# Nanobody substitutions against a Bacillus IDEAL domain protein

The target is an IDEAL domain-containing protein from an unclassified Bacillus.

Target sequence: MFKSGDWIIDNNSGTFGTVSNVFVDGVTAHFGRRVVIRTFDQISLAPVEIPQEDLLAMQHLAVETGDLEWFCELGKRLGVDVHG

Starting nanobody, numbered sequentially along the chain: QVQLQESGGGLVAAGGSLRLSCAASGNTFSIQLMGWYRQAPGKERELVASIDDEGNAIYADSVKGRFTISRDNAKNTVYLAMASLKPEDTAVYYCAAYDDEGDYDGDDWEDFYQYWGQGTQVTVSS

Here is the predicted structure of the unmutated complex.
Amino acid sequence: MFKSGDWIIDNNSGTFGTVSNVFVDGVTAHFGRRVVIRTFDQISLAPVEIPQEDLLAMQHLAVETGDLEWFCELGKRLGVDVHG
Amino acid sequence: QVQLQESGGGLVAAGGSLRLSCAASGNTFSIQLMGWYRQAPGKERELVASIDDEGNAIYADSVKGRFTISRDNAKNTVYLAMASLKPEDTAVYYCAAYDDEGDYDGDDWEDFYQYWGQGTQVTVSS
């Protein structure tokens, strides 16, 4: 179900992350600079088809609303999506 | 920059229990993930359990319900409590650690962890 590189959402915090490695019961995942373990019921797949235009628009919204944490997260993911 | 030292291995009868310890020294604040792996003779090294710095853990299916990984951040030590041991658990058990300063881009589990201990033998007699 999950693969390395998949975009995910932490079901508890709602933050976006990326799957690093997949195991029988869960994953290691990056949420920003943190590497954590999540079981499969603690995460959900995010849409992998979010276009770069939409990610950039989200980043502009984060700047306008002053959401620095969201801005940084989106910037990291834009770099990953460019190589895709 | 991180050194890992395992202890607690030995010979035990089937159905018995052991507790392995792994002490980390050096720059342990950068360690985010620690785990236990094992390798039986002639087999590939396999995951037993991993634990993150929040206390979340995963287990191999073969040890689920019998083994418990735990972490004492104050002592920079990770533990593996092994119960209901079977002869199939006989292996050298290795401690491993990941820190976020490494550039990992491989798809092999062994390339992911940067620090490894020397291993401790666990032998379960039938």
């Amino acid at each position: 179900m999950f693969k390395s590189g998949d975009w995910i959402i932490d079901n508890n915090s709602g933050t976006f992350g990326t799957v690093s490695n997949v195991f029988v019961d869960g994953v290691t995942a990056h949420f920003g600079r943190r590497v954590v373990i999540r079981t499969f019921d603690q995460i959900s797949l995010a849409p992998v088809e979010i276009p770069q235009e939409d990610l950039l628009a989200m980043q502009h919204l984060a700047v306008e609303t002053g959401d620095l944490e969201w801005f940084c997260e989106l910037g990291k993911r834009l770099g990953v999506d460019v190589h895709g | 920059q991180v050194q890992l030292q395992e202890s607690g291995g030995g010979l035990v009868a089937a159905g018995g229990s052991l507790r392995l310890s792994c002490a980390a020294s050096g720059n342990t604040f950068s360690i985010q993930l620690m785990g236990w792996y094992r390798q039986a003779p002639g087999k590939e090294r396999e995951l037993v359990a991993s634990i993150d710095d929040e206390g979340n853990a995963i287990y191999a299916d073969s040890v689920k319900g019998r083994f418990t990984i735990s972490r004492d951040n104050a002592k920079n030590t990770v533990y593996l409590a092994m119960a209901s041991l079977k002869p199939e658990d006989t292996a050298v058990y290795y401690c491993a650690a990941y820190d976020d300063e490494g550039d990992y881009d491989g798809d092999d589990w062994e390339d992911f962890y940067q620090y490894w201990g020397q291993g401790t033998q666990v032998t379960v007699s039938s």

All structures and binding effects here are computational predictions, with no experimental measurements behind them.

## CDR2 and CDR3 along the target's strands

The first mutant combines I58L in CDR2 with F112P in CDR3. The starting design has no reliable pose, so neither old residue has assignable contacts. The predicted effect is strongly positive, and this becomes the best design so far. Leu58 lies against target Phe23, Asp25, Gly26, Val27 and Ile37, while Pro112 rests on target Ser20. Leucine may fit this largely nonpolar patch and proline may stiffen CDR3, but their contributions cannot be separated.

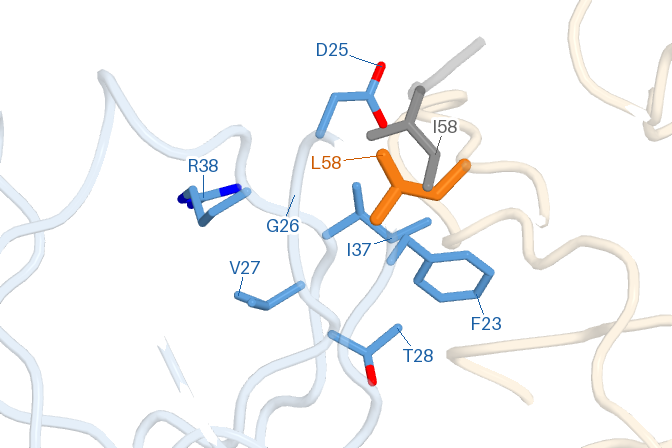
I58L beside target Phe23, Val27 and Ile37, with the old side chain gray, the new one orange and target residues blue. These views use one predicted model apiece and draw its polar contacts as dashes; the description keeps to bonds found in a majority of the models.

Next come N56D, G106A and Y113S. Asn56 sits against target Ile37, Gly106 has no stable contact, and Tyr113 grazes target Asn21. The mutant is far inferior by the score and cannot be placed reliably. A charge beside nonpolar Ile37 is one possible cause.

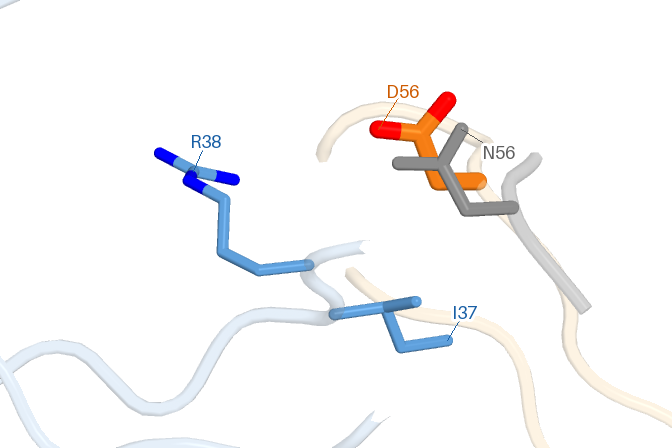
N56D with target Ile37 and Arg38.

Q32E in CDR1 is joined by G106Q and W109H. Gln32 hydrogen-bonds to the backbone of target Val35, and Gly106 is free. Trp109 lies against target Thr18, His30, Trp70 and Glu73, with hydrogen bonds to Glu73 and Ser20. The combination is predicted to be harmful. Glu32 gains a salt bridge to target Arg34, and Gln106 stays free. His109 hydrogen-bonds to target Ser4, Thr18 and Ser20 but loses the indole's broad packing, which may outweigh those gains.

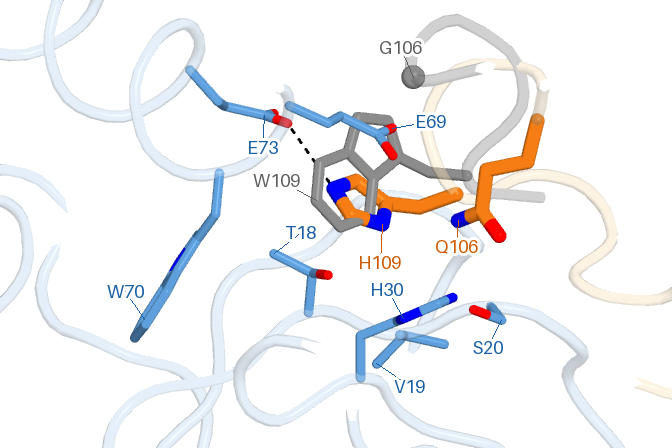
W109H and G106Q with target Thr18, His30, Trp70 and Glu73.

D103T and D111A remove two CDR3 carboxylates. Asp103 has no lasting partner, and Asp111 only brushes target Asn21. A much weaker binder is expected, and no dependable pose emerges. Such sparse contacts do not explain the loss.

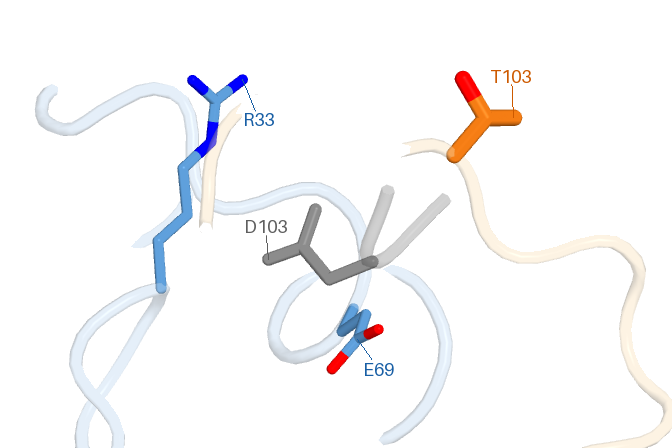
D103T overlaid on the earlier design's pose, with target Arg33 and Glu69.

Y98D is paired with G106N. Gly106 is free, whereas Tyr98 contacts target His30 and Val35 and hydrogen-bonds to the Arg33 backbone. The predicted effect is negative. Asp98 hardly reaches Val35 and Asn106 finds no partner, although binder Gln32 gains a hydrogen bond to target Arg34. Aspartate is probably too short and polar to stand in for the ring.

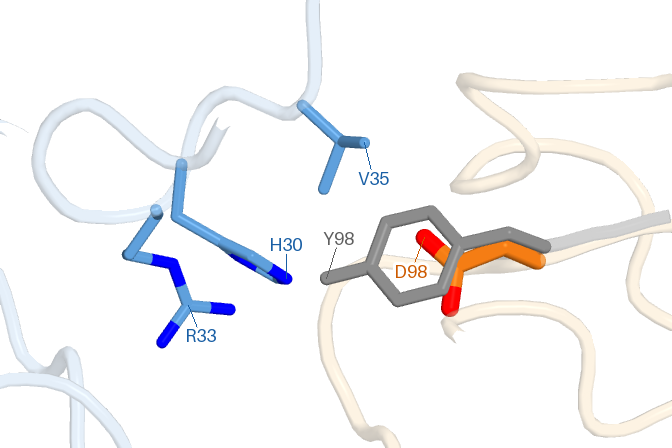
Y98D with target His30, Arg33 and Val35.

## Around target Arg33, Val35 and Phe23

Of the residues replaced in S30G, D100E and Q114N, only Asp100 consistently touches the target, at Arg33. This mutant is superior by the score, and all three substitutions carry forward. Glu100 hydrogen-bonds to Arg33 through its own backbone, while Gly30 and Asn114 have no stable contacts. The loop may sit better, though no single substitution can take the credit.

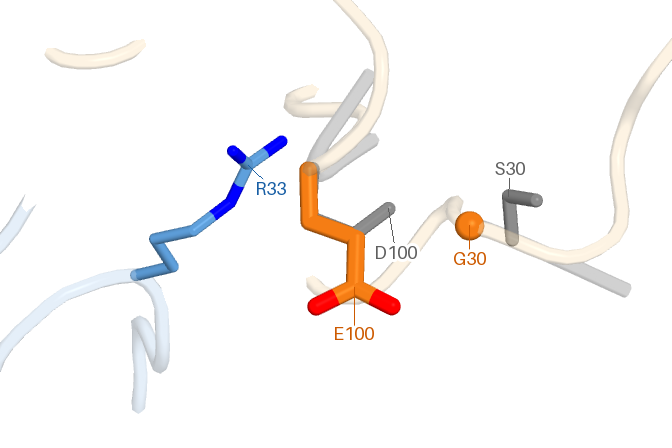
D100E and S30G with target Arg33.

L33I, S50H and D111S alter all three CDRs. Leu33 nestles against target Thr28, Val35 and Ile37, Ser50 meets target Phe23, and Asp111 skims target Asn21. Together they are predicted to be very harmful, leaving no trustworthy pose. Branching near the backbone at 33 or added bulk at 50 could spoil a close fit.

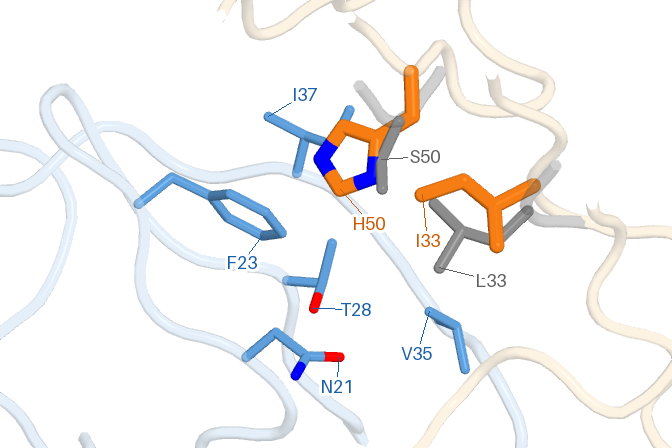
L33I and S50H with target Phe23, Thr28, Val35 and Ile37.

With L58P and G106R, the old leucine spans the target patch from Phe23 to Ile37, and the glycine touches nothing consistently. The mutant is expected to be a weaker binder. Arg106 reaches target Glu69, and Asn56 bonds to the target Ile37 backbone. However, Pro58 keeps only Phe23 and Ile37, and binder Leu33 leaves target Thr28. Proline probably covers too little of the patch.

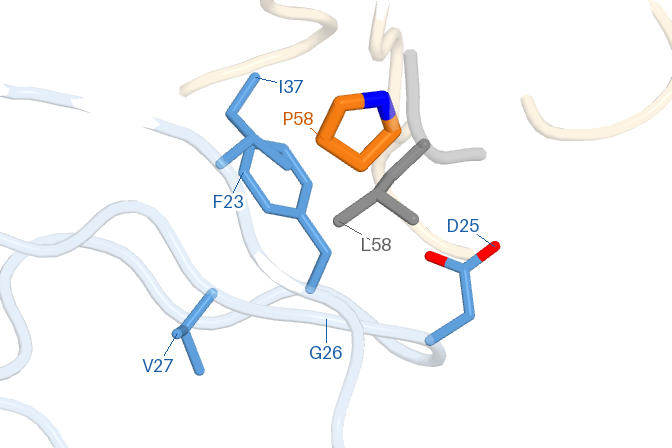
L58P with target Phe23, Asp25, Gly26, Val27 and Ile37.

Q32S, E100D and D108S follow. Gln32 leans on target Arg34 and bonds to the Val35 backbone, Glu100 bonds to target Arg33, and Asp108 has no regular partner. By the score, the mutant is far inferior. Ser32 keeps the hydrogen bond but loses Arg34, Asp100 contacts both arginines, and Ser108 grazes target His30. Binder Ser50 also leaves target Phe23. Lost packing may contribute, but the contacts scarcely explain so large a drop.

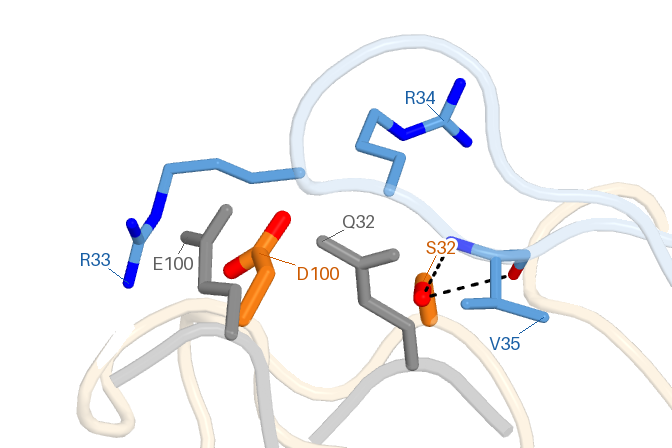
Q32S and E100D with target Arg33, Arg34 and Val35.

L58R and E101Y replace the leucine on the Phe23 patch and a glutamate that just reaches target Arg33. The predicted effect is strongly negative. Arg58 retains only Phe23, and Tyr101 has no stable contact. Binder Leu33, Leu47 and Ser50 lose target Thr28, Asn21 and Phe23, respectively, suggesting that a long, charged side chain at 58 unseats its neighbors.

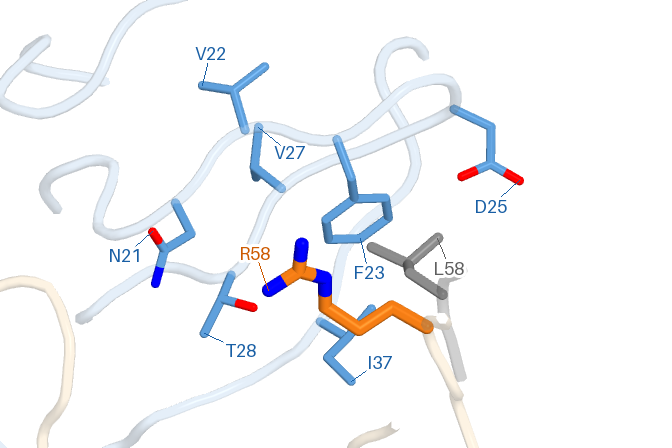
L58R with target Phe23, Asp25, Val27 and Ile37.

Q32Y and D108N exchange the glutamine that meets target Arg34 and Val35, plus an aspartate without a fixed partner. The pair is predicted to be very harmful, and the model finds no convincing pose. Tyrosine may be too bulky here, although both mutants that remove the charge at 108 fare very poorly.

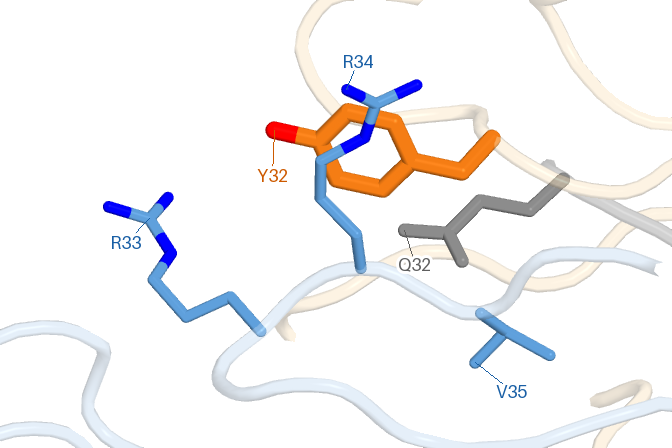
Q32Y with target Arg33, Arg34 and Val35.

S50L, D52W and Y104F come as a set. Ser50 touches target Phe23, Asp52 rests on target Ile37 and hydrogen-bonds to its backbone, and Tyr104 brushes target His30 and Glu69. The mutant is expected to be a far weaker binder and has no reliable placement. Crowding in CDR2 and loss of the aspartate's hydrogen bond are plausible reasons.

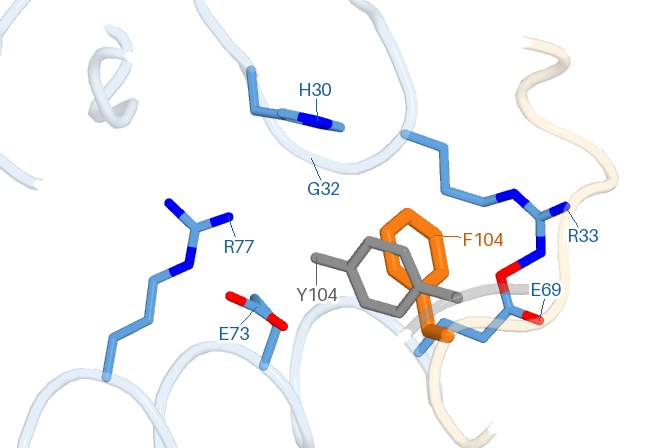
Y104F overlaid on the earlier design's pose, with target His30, Arg33 and Glu69.

## CDR3 near target Ser20, and the CDR2 flank

In Y59T and G106P, the old tyrosine lightly touches target Phe23 and Val24, and the glycine remains free. The predicted effect is positive, making this the best design so far. Thr59 only grazes Phe23, and Pro106 has no stable contact. The contacts offer no explanation, though proline might restrain the loop.

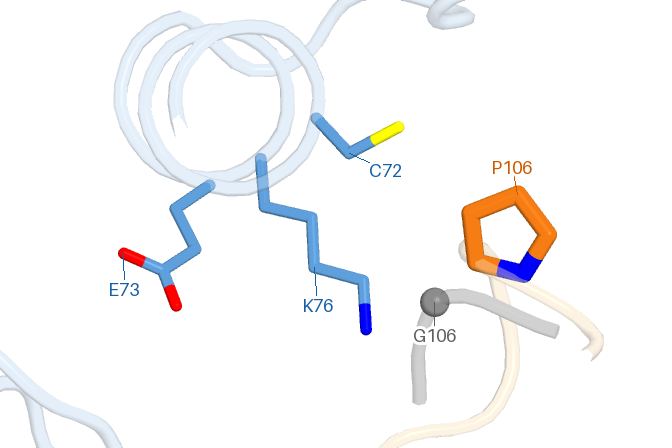
G106P with target Cys72, Glu73 and Lys76.

Y98L and W109F shrink two aromatic residues. Tyr98 engages target His30, Arg33 and Val35, while Trp109 now lies against target Glu69 and bonds through its backbone to Ser20. The result is far inferior by the score. Leu98 keeps only Val35, Phe109 moves to target Ser4 and Gly5, and binder Pro112 loses target Ser20 and Val35. Despite new hydrogen bonds from binder Gln32 and Tyr104, the smaller side chains seem to let CDR3 slip.

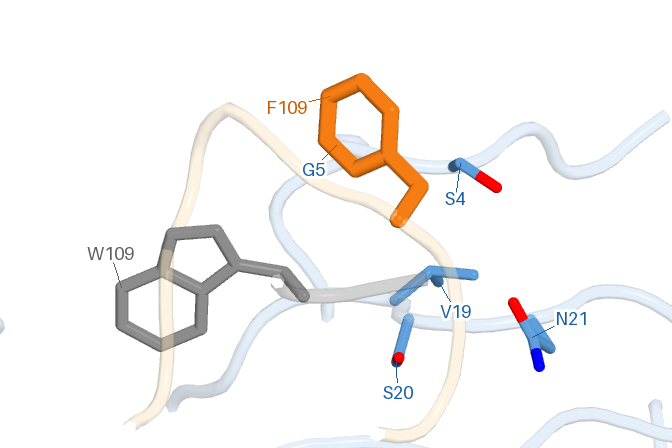
W109F with target Ser4, Gly5 and Ser20, the earlier binder overlaid on the mutant's pose.

P106V, E110P and D111N all fall in CDR3. Pro106 is free, Glu110 skims target Ser4, Ser20 and Asn21, and Asp111 grazes Asn21. The mutant is expected to be a stronger binder and becomes the best design so far. Pro110 rests on Ser20 and makes backbone hydrogen bonds to target Ser20 and His30, while Val106 and Asn111 add no contacts. Binder Trp109 gains target Thr18, and Tyr98 loses His30. Proline may hold the backbone in a useful shape, but it is not tested alone.

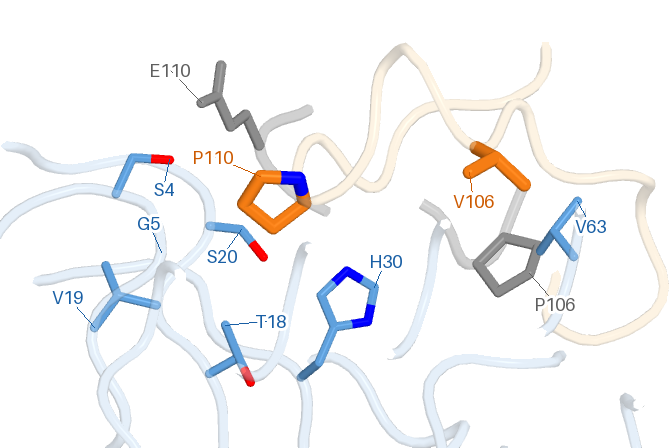
E110P and P106V with target Thr18, Ser20 and His30, the earlier binder overlaid on the mutant's pose.

L58Y and W109G replace the leucine on the Phe23 patch and the tryptophan, now against target Thr18 and Gln59. The predicted effect is sharply negative, with no credible pose. Tyrosine may overfill one site while glycine empties the other.

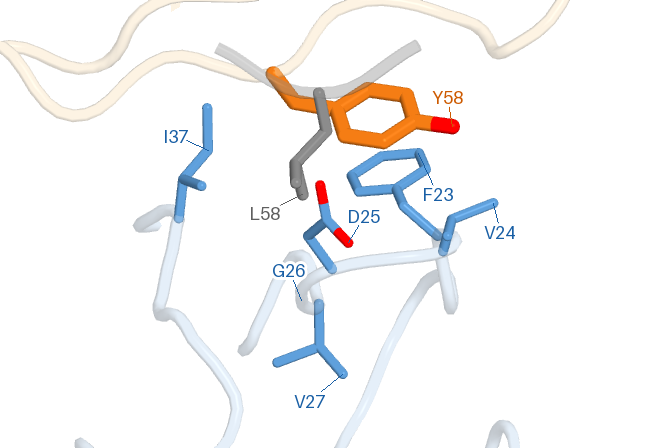
L58Y with target Phe23, Asp25, Val27 and Ile37.

N56W and W109L change the asparagine beside target Ile37 and the tryptophan on target Thr18 and Gln59. This pairing is predicted to be very harmful. Trp56 still meets Ile37, but Leu109 has no lasting contact. Binder Tyr98 regains target His30, yet Pro110 loses its bond to that residue and Glu54 loses its salt bridge to target Arg38. Leucine probably lacks the indole's reach, and Trp56 may disturb CDR2.

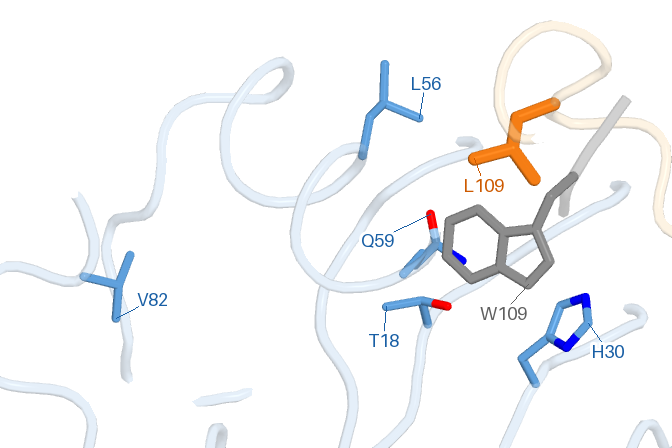
W109L with target Thr18, His30, Leu56 and Gln59.

## What the target wants from a binder

The best design overall is the mutant that adds P106V, E110P and D111N. It differs from the start by S30G, I58L, Y59T, D100E, G106V, E110P, D111N, F112P and Q114N, and is far superior by the score, with a confidently modelled interface.

Final sequence: QVQLQESGGGLVAAGGSLRLSCAASGNTFGIQLMGWYRQAPGKERELVASIDDEGNALTADSVKGRFTISRDNAKNTVYLAMASLKPEDTAVYYCAAYDEEGDYDVDDWPNPYNYWGQGTQVTVSS

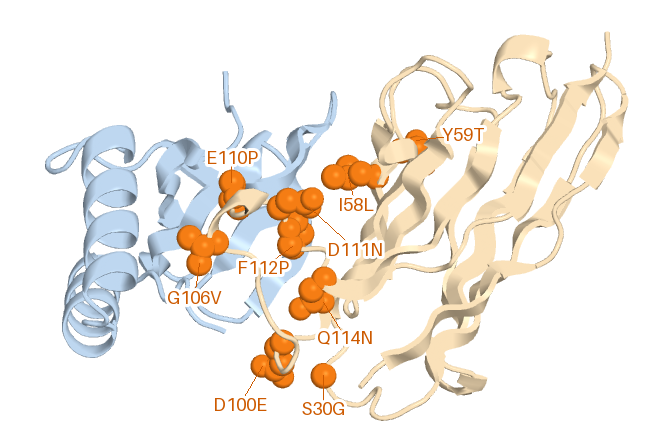
The final complex, with the target pale blue, the binder pale orange and side chains that differ from the start as orange spheres.

The predictions favor close nonpolar packing on the target's strands. Binder Leu58 covers the patch around Phe23, Val27 and Ile37, Leu33 meets Thr28, Val35 and Ile37, and Leu47 and the small Ser50 flank Phe23. Mutants with proline, arginine or tyrosine at 58 all fare worse.

Around this core, they favor compact polar side chains. Binder Gln32 and Asp52 hydrogen-bond to the target backbone at Val35 and Ile37, and Asn56 rests on Ile37. Binder Asp53 and Glu54 pair with target Arg34, Glu54 also with Arg38, and Lys64 with target Asp25, though none of these salt-bridging residues is varied.

In CDR3, the predictions favor large aromatics and prolines: Tyr98 at target Arg33 and Val35, Pro110 and Pro112 at target Ser20, and Trp109, whose partners shift between models but whose replacement always accompanies a loss. Position 106 accepts proline or valine without needing a contact.

The predictions argue against shrinking those aromatics, adding bulk at 32, 50, 52 or 56, and trading broad packing for an extra polar contact. Every mutant combines substitutions, so each single-position preference remains an inference.